Interviewer: How does an antibody grip a surface where greasy side chains and exposed loop backbone lie among charged helical residues? That is the problem on this HTH hxlR-type domain-containing protein from Pseudomonadota.

The target sequence is: MILLDSLGKRWTLRIMWELRNGPFTFRALQESCDMLSPTTLNARLGDLKALGIIEHQSAGYQLSAKGLELAKVMTSLTDWANKEISPRAKS

The starting antibody Fv is: VH: QVQLVQSGAEVKKPGSSVKVSCKASGGSIILQLLSWVRQAPGQGLEYLGYIRLDTGWTNYNEKFKGRVTITADKSTSTAYMELSSLRSEDTAVYYCARHHRSTLSSSPNVYVWGQGTMVTVSS VL: DVVMTQSPLSLPVTLGQPASISCRSSQSLVMLDGKSDLNWFQQRPGQSPRRLIYKGSIRDSGVPDRFSGSGSGTDFTLKISRVEAEDVGVYYCMQFIMAPITFGQGTKLEIK

This is the structural model for those sequences.
Amino acid sequence: MILLDSLGKRWTLRIMWELRNGPFTFRALQESCDMLSPTTLNARLGDLKALGIIEHQSAGYQLSAKGLELAKVMTSLTDWANKEISPRAKS
Amino acid sequence: QVQLVQSGAEVKKPGSSVKVSCKASGGSIILQLLSWVRQAPGQGLEYLGYIRLDTGWTNYNEKFKGRVTITADKSTSTAYMELSSLRSEDTAVYYCARHHRSTLSSSPNVYVWGQGTMVTVSS
Amino acid sequence: DVVMTQSPLSLPVTLGQPASISCRSSQSLVMLDGKSDLNWFQQRPGQSPRRLIYKGSIRDSGVPDRFSGSGSGTDFTLKISRVEAEDVGVYYCMQFIMAPITFGQGTKLEIK
Repeated sequence: MILLDSLGKRWTLRIMWELRNGPFTFRALQESCDMLSPTTLNARLGDLKALGIIEHQSAGYQLSAKGLELAKVMTSLTDWANKEISPRAKS
Repeated sequence: QVQLVQSGAEVKKPGSSVKVSCKASGGSIILQLLSWVRQAPGQGLEYLGYIRLDTGWTNYNEKFKGRVTITADKSTSTAYMELSSLRSEDTAVYYCARHHRSTLSSSPNVYVWGQGTMVTVSS
Repeated sequence: DVVMTQSPLSLPVTLGQPASISCRSSQSLVMLDGKSDLNWFQQRPGQSPRRLIYKGSIRDSGVPDRFSGSGSGTDFTLKISRVEAEDVGVYYCMQFIMAPITFGQGTKLEIK
């Protein structure tokens, strides 16, 4: 399933989350994602654009109307996971 | 170290507008927001809106949408907030604050306030 | 909008004693890293606000270690282990997990 494949890739959720409160330029996204390589960031942005989840405007990348709806769904899922699943994360 | 210096106090009549400036003493503008927050006498903090310093993109509190305009001039490192159709309840100290947009970045997380600008709206 | 509710709104404290301020949000402030986007600000009389705590529990630079933040999700606490005269002022919680930025009502801390 094309959506699940894209959402399962590293940084895809992080990018959508960063965009929830307005647009980011490519450079701003790269820096907010801890110096993510341009190649990886481009690939993730390309996937999200192809799915219609993000769009590129004069102020940078932003969530589309569809992307905003999906981001709300992903936020609810993340909130559930953080409540119900104890992280054993190390750095 | 970023410092924010705001323009001086203003006394205005109802129905007029006010434009408050906020000048930054440098620093990178990537991932930086400049927010405007006000505080009426004896009251709490109230958000007006913000501007992304790198792009000029703005977000406004719906309560003030239509009356507030936030702009920035990169060449002078100065942001502006203009509030129109002033009423007596707009009497407040107006603060600018500059802060990092990303909550998950490893970049320094700095939050700086201006000294405040008293705006008095008197009939 | 995310509603931030502080209690108490007025907090008289004896000098040298601990103080505790509660903040509750109308929805979860948890971020993708599991920390919460909850900030505490101090406003001394006649001054601009100053951030004390961010991400729920991280002290900002230059903030004395008698200030600590705890809590997660929707319930948060700012503690001062021993109140000093310079701690008089109003304390605000604030969130920016979701625009618009919203503040609690403020808690006025006074020495009694």

Designer: It has to cover nonpolar patches while leaving polar groups with partners. All structures and binding outcomes here come from computation, not experiment. Numbering is sequential along each chain; antibody residues are marked heavy or light, and unmarked ones belong to the target.

Interviewer: What does heavy p.Ser107Arg do in CDR-H3?

Designer: Predicted affinity is essentially unchanged. Serine has no steady contact, whereas arginine forms a salt bridge with Glu31, but light Leu32 loses its packing against Arg14. The starting design remains the parent, on which the next mutant is built.

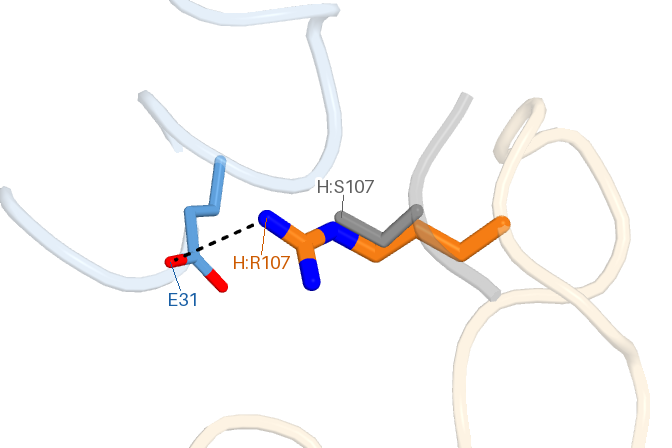
Heavy p.Ser107Arg is shown near Glu31, with the old side chain gray, the new one orange and target residues blue. Throughout, dashed lines are the polar contacts of just the one model drawn; the text goes by what most predictions agree on, which may be fewer bonds.

Interviewer: And heavy p.Arg52Ile, in CDR-H2?

Designer: Predicted affinity increases greatly, and this mutant becomes the parent. Arginine hydrogen-bonds to the Pro23 backbone and touches Phe24; isoleucine instead rests against Gly22 and Pro23. A compact hydrophobe plausibly suits this loop better. Farther away, light Val30 gains a backbone hydrogen bond to Thr78.

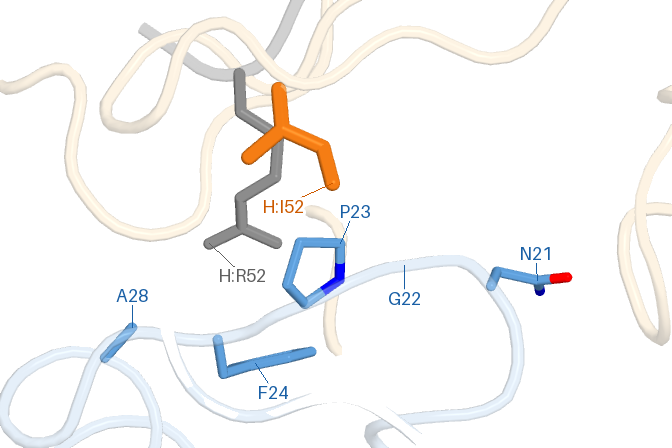
Heavy p.Arg52Ile is shown with Gly22, Pro23 and Phe24.

Interviewer: What about light p.Val30His/p.Met98His?

Designer: The pair is disfavored by the calculation. In CDR-L1, light His30 keeps Asn82 but loses valine's contacts with Thr78 and Asp79. In CDR-L3, light His98 gives up methionine's packing against Arg20, Ala71 and Lys72. Either loss could be responsible.

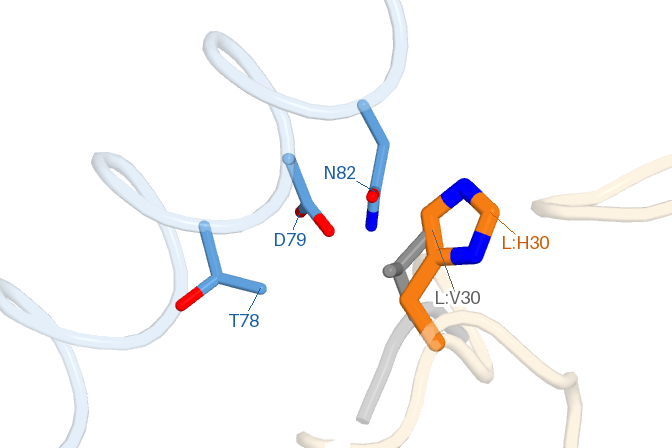
Light p.Val30His is shown with Thr78, Asp79 and Asn82.

Interviewer: How does heavy p.Asp54Thr/light p.Leu32Lys fare?

Designer: Predicted affinity decreases. Heavy position 54 has little contact to lose, while light Lys32 keeps Trp17 and trades Met74 for Leu13. A charge among these nonpolar residues may be costly, though the substitutions are not separated.

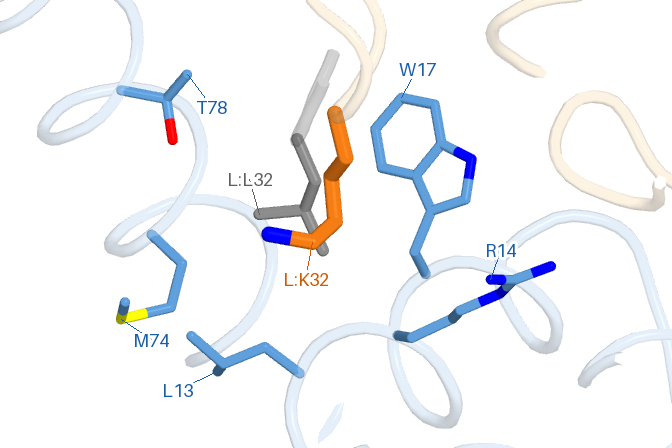
Light p.Leu32Lys is shown with Leu13, Trp17 and Met74.

Interviewer: And light p.Ser36Asn?

Designer: Predicted affinity holds level, so the parent stays. Neither residue makes steady contact from this CDR-L1 position. New interactions elsewhere, including a salt bridge from light Asp37 to Arg20, bring no clear benefit.

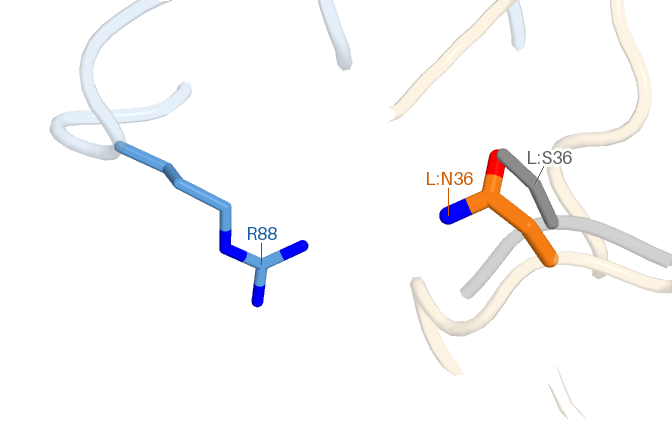
Light p.Ser36Asn is shown with Arg88.

Interviewer: What happens with light p.Val30Leu/p.Ile97Leu?

Designer: The calculation disfavors it. Light Leu97 retains Trp17 and Arg20 and adds a backbone hydrogen bond to Asn21. Light Leu30, however, only grazes the helix where valine packs and bonds to Thr78, suggesting that shape matters even between similar hydrophobes.

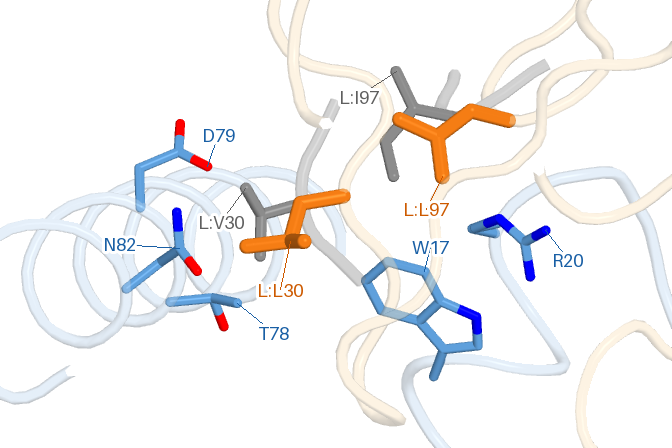
Light p.Val30Leu/p.Ile97Leu is shown with Trp17, Arg20, Thr78 and Asn82.

Interviewer: And heavy p.Thr55Phe/heavy p.Trp57Leu/light p.Val30Leu?

Designer: Predicted affinity decreases sharply. In the parent, heavy Thr55 and heavy Trp57 share Ala59, the tryptophan also covers Gly22 and Pro23, and light Val30 holds Thr78. The mutant cannot be placed reliably on the target, so its contacts offer no explanation.

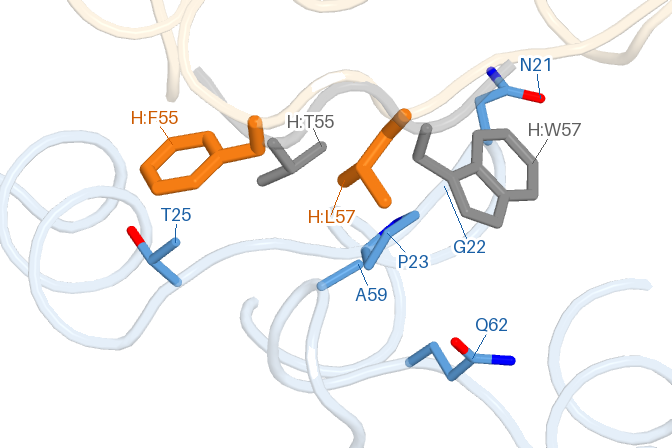
Heavy p.Thr55Phe/p.Trp57Leu is overlaid on the parent's pose beside Gly22, Pro23 and Ala59.

Interviewer: What of heavy p.Ser106Arg/light p.Ser36Asn/light p.Met98Phe?

Designer: This mutant is favored by the calculation, and all three substitutions carry forward. Light Phe98 keeps methionine's partners and adds Trp17, Leu68 and Thr75. Heavy Arg106 loses serine's hydrogen bonds to Asp34, and light Asn36 still lacks steady contact. The ring filling space between helices is a likely explanation, but its effect is not isolated.

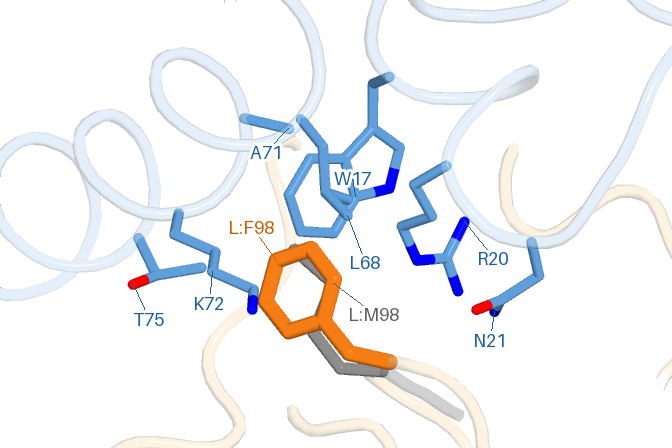
Light p.Met98Phe is shown with Trp17, Arg20, Leu68, Ala71, Lys72 and Thr75.

Interviewer: How about heavy p.Trp57Arg/light p.Phe96Leu?

Designer: It is strongly disfavored by the calculation. Heavy Arg57 keeps Pro23 and Ala59 but loses Gly22. Light Leu96 loses the packing against Asn21 and the backbone bond to Arg20. Broad aromatic surfaces may fit this loop better, at either position or both.

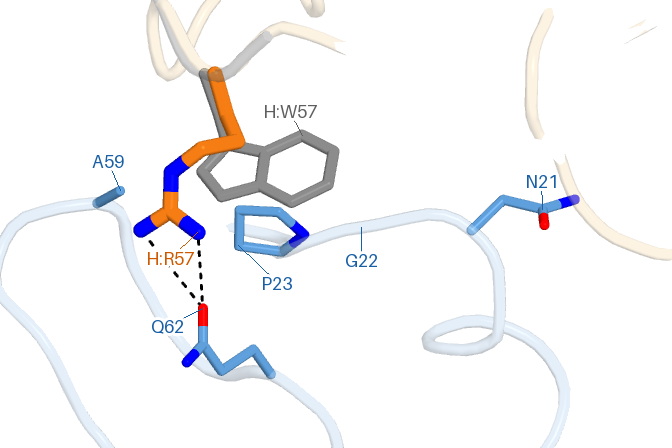
Heavy p.Trp57Arg is shown with Gly22, Pro23 and Ala59.

Interviewer: And heavy p.Ser102Asn/p.Arg106Tyr?

Designer: Predicted affinity hardly moves, and neither is kept. Heavy Asn102 exchanges hydrogen bonds to Glu18 and Ser32 for a backbone bond to Arg20, while heavy Tyr106 loses a glancing contact with Asp34. Neighboring heavy Thr103 trades hydrogen bonds for packing, so the changes may cancel.

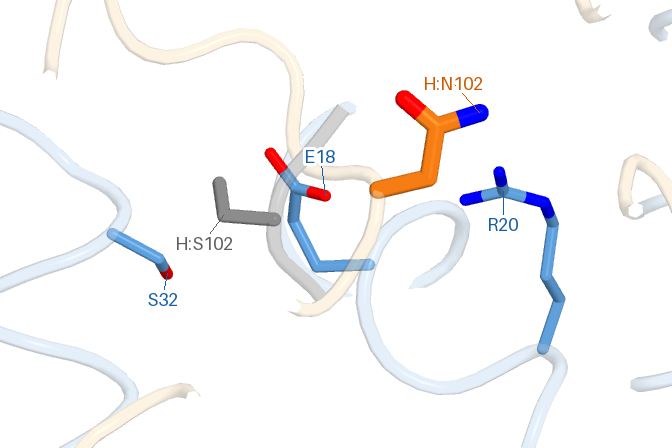
Heavy p.Ser102Asn is shown with Glu18, Arg20 and Ser32.

Interviewer: What does heavy p.Ile30Thr/heavy p.Thr103Ser/light p.Met31Leu give?

Designer: The calculation has no clear preference, so the parent stands. Heavy Thr30 keeps Glu31 but loses Ala28, heavy Ser103 keeps Glu18 but loses Trp17, and light Leu31 meets Trp17 as methionine does. Each retains a partner, which may explain the tolerance.

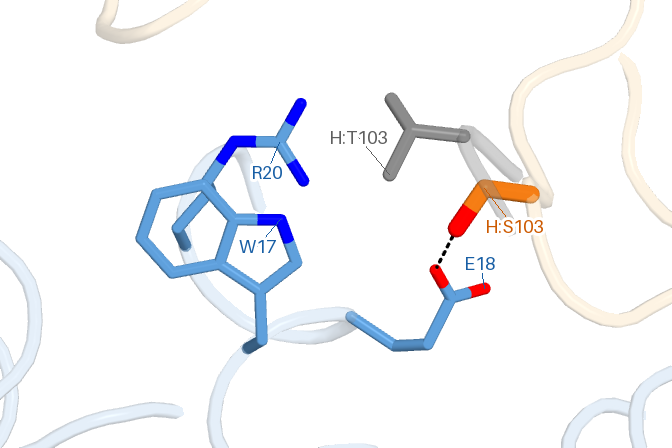
Heavy p.Thr103Ser is shown with Trp17, Glu18 and Arg20.

Interviewer: And heavy p.Ser107Arg/light p.Gly34Leu?

Designer: Predicted affinity increases, making this the parent. Heavy Arg107 again adds a salt bridge to Glu31. Light Leu34 replaces glycine's backbone bond to Asn82 with faint contacts around it, and light Val30 regains the Thr78 bond missing in the previous parent. The arginine alone is neutral in the starting design, so the gain may depend on the leucine or on the changed background.

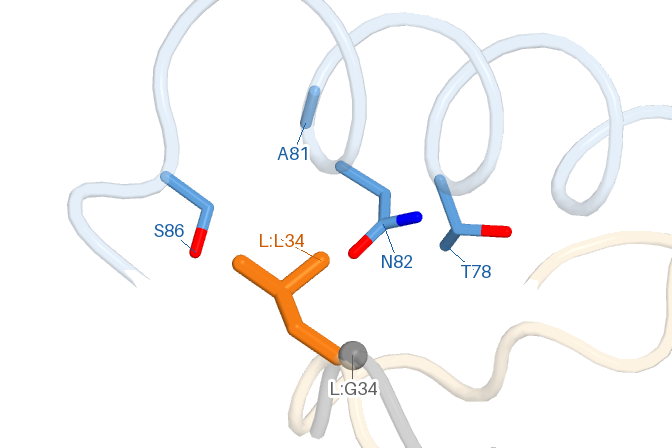
Light p.Gly34Leu is shown with Thr78, Ala81, Asn82 and Ser86.

Interviewer: What about light p.Phe98Asp?

Designer: Predicted affinity decreases steeply. Aspartate forms a salt bridge with Arg20 but surrenders all the ring's packing, including Trp17, Leu68 and Ala71. A charge pair apparently cannot repay the lost nonpolar contact and the cost of stripping water from a carboxylate.

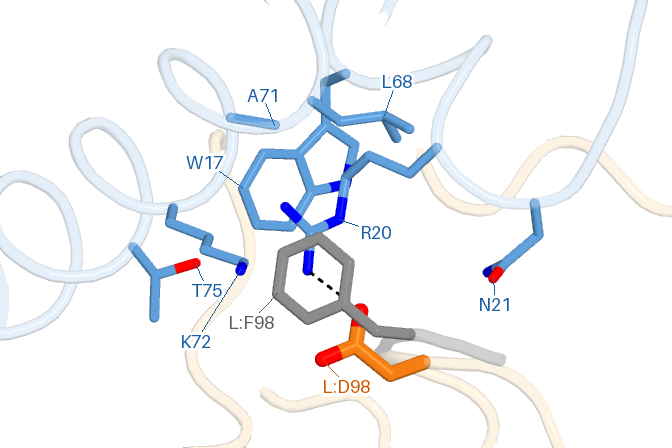
Light p.Phe98Asp is shown with Trp17, Arg20, Leu68 and Ala71.

Interviewer: And heavy p.Leu104Met?

Designer: Predicted affinity is about the same, and leucine stays. Both lie against Arg14 and Glu18 and bond to Glu18 through their backbone, so either hydrophobe seems adequate.

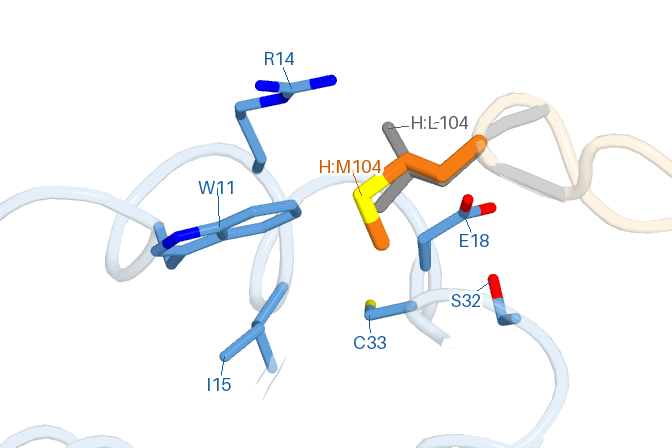
Heavy p.Leu104Met is shown with Arg14 and Glu18.

Interviewer: How does heavy p.Ser102Arg/light p.Val30Asn do?

Designer: The calculation strongly disfavors it. Heavy Arg102 loses the Ser32 hydrogen bond and brings positive charge close to Arg20. Light Asn30 only skims the helix that valine packs against. Repulsion and looser packing could both contribute.

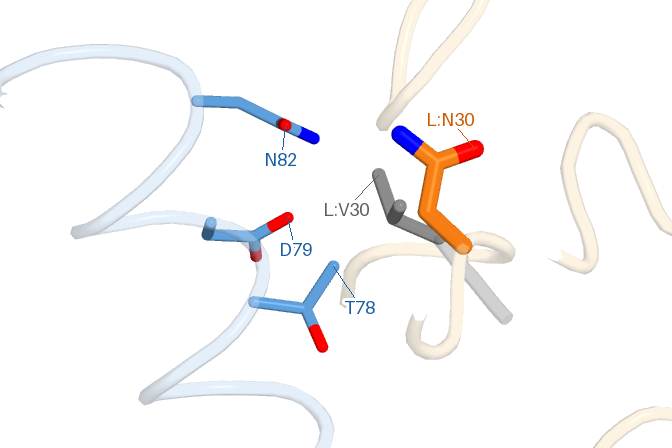
Light p.Val30Asn is shown with Thr78, Asp79 and Asn82.

Interviewer: And light p.Val30Tyr/p.Ala99Leu?

Designer: Predicted affinity decreases. Light Tyr30 keeps valine's packing partners and bonds to Asn82, while light Leu99 adds packing against Asn21. However, the backbone bond to Thr78 disappears, as does the bond from framework light Ser72 to Asn82. Those losses may outweigh the additions.

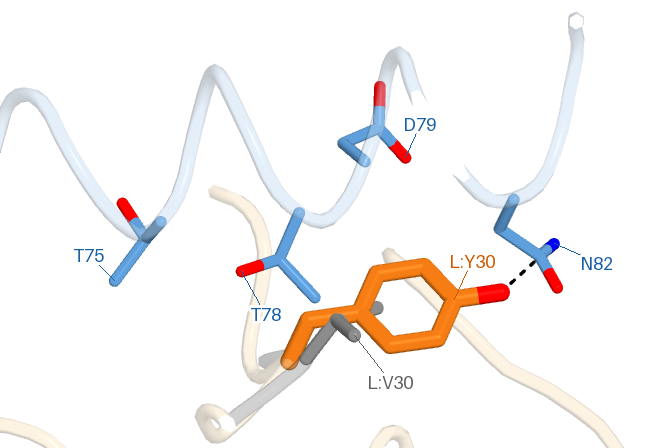
Light p.Val30Tyr is shown with Thr78, Asp79 and Asn82.

Interviewer: What does heavy p.Ile52Leu change?

Designer: Predicted affinity stays level, and isoleucine is retained. Both isomers cover Gly22 and Pro23, suggesting that nonpolar contact matters more here than exact branching.

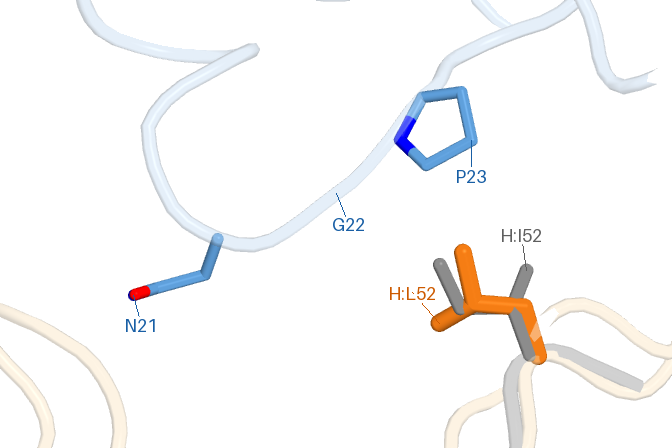
Heavy p.Ile52Leu is shown with Asn21, Gly22 and Pro23.

Interviewer: And heavy p.Tyr50His/light p.Phe98Trp?

Designer: It is disfavored by the calculation. Heavy His50 loses tyrosine's hydrogen bond to the Asn21 backbone, and heavy Ile52 comes off the loop. Light Trp98, although larger than phenylalanine, loses Leu68 and Thr75. Either substitution could account for the decline.

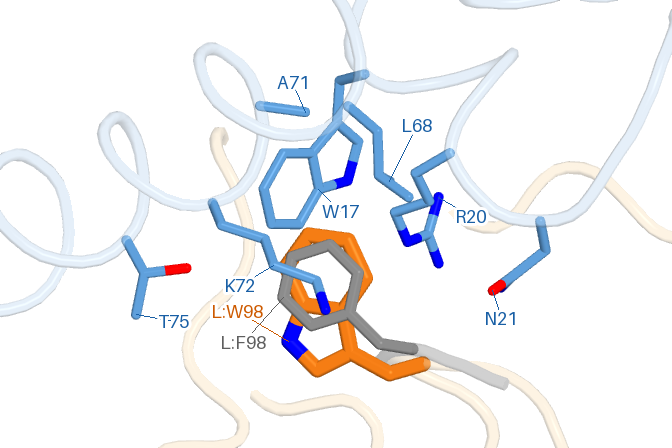
Light p.Phe98Trp is shown with Trp17, Arg20, Leu68 and Thr75.

Interviewer: Which design comes out best overall?

Designer: The current parent, whose predicted affinity is far above the start's and whose interface is confidently modelled. It carries heavy p.Arg52Ile/p.Ser106Arg/p.Ser107Arg and light p.Gly34Leu/p.Ser36Asn/p.Met98Phe.

Its sequence is: VH: QVQLVQSGAEVKKPGSSVKVSCKASGGSIILQLLSWVRQAPGQGLEYLGYIILDTGWTNYNEKFKGRVTITADKSTSTAYMELSSLRSEDTAVYYCARHHRSTLSRRPNVYVWGQGTMVTVSS VL: DVVMTQSPLSLPVTLGQPASISCRSSQSLVMLDLKNDLNWFQQRPGQSPRRLIYKGSIRDSGVPDRFSGSGSGTDFTLKISRVEAEDVGVYYCMQFIFAPITFGQGTKLEIK

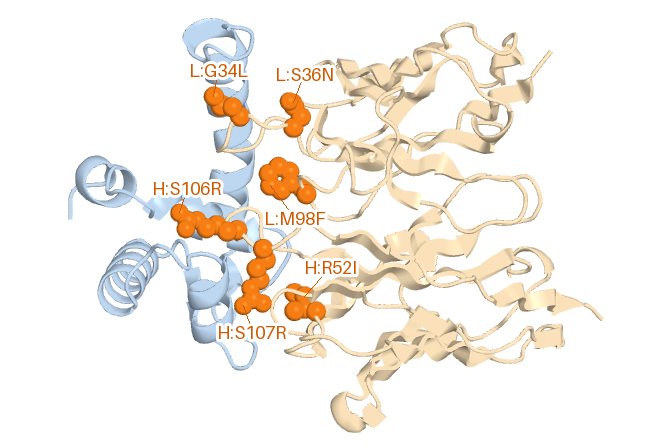
The final complex shows the target in pale blue, the antibody in pale orange and the substituted side chains as orange spheres.

Interviewer: So what does this target want from a binder?

Designer: The predictions favor covering the loop from Asn21 to Pro23 with isoleucine or leucine at heavy 52, and placing phenylalanine at light 98 between Trp17 and the helix bearing Leu68 and Thr75. They also favor keeping heavy Tyr50, heavy Trp57 and light Phe96 around the loop, light Leu32 against Trp17, and light Val30 against Thr78, although that evidence comes from combined substitutions.

CDR-H3 appears more tolerant, accepting leucine or methionine at heavy 104 and arginine at heavy 107 opposite Glu31. The predictions argue against putting charge on the nonpolar patches, bringing arginine close to Arg20, or giving up broad, well-fitted packing for a salt bridge.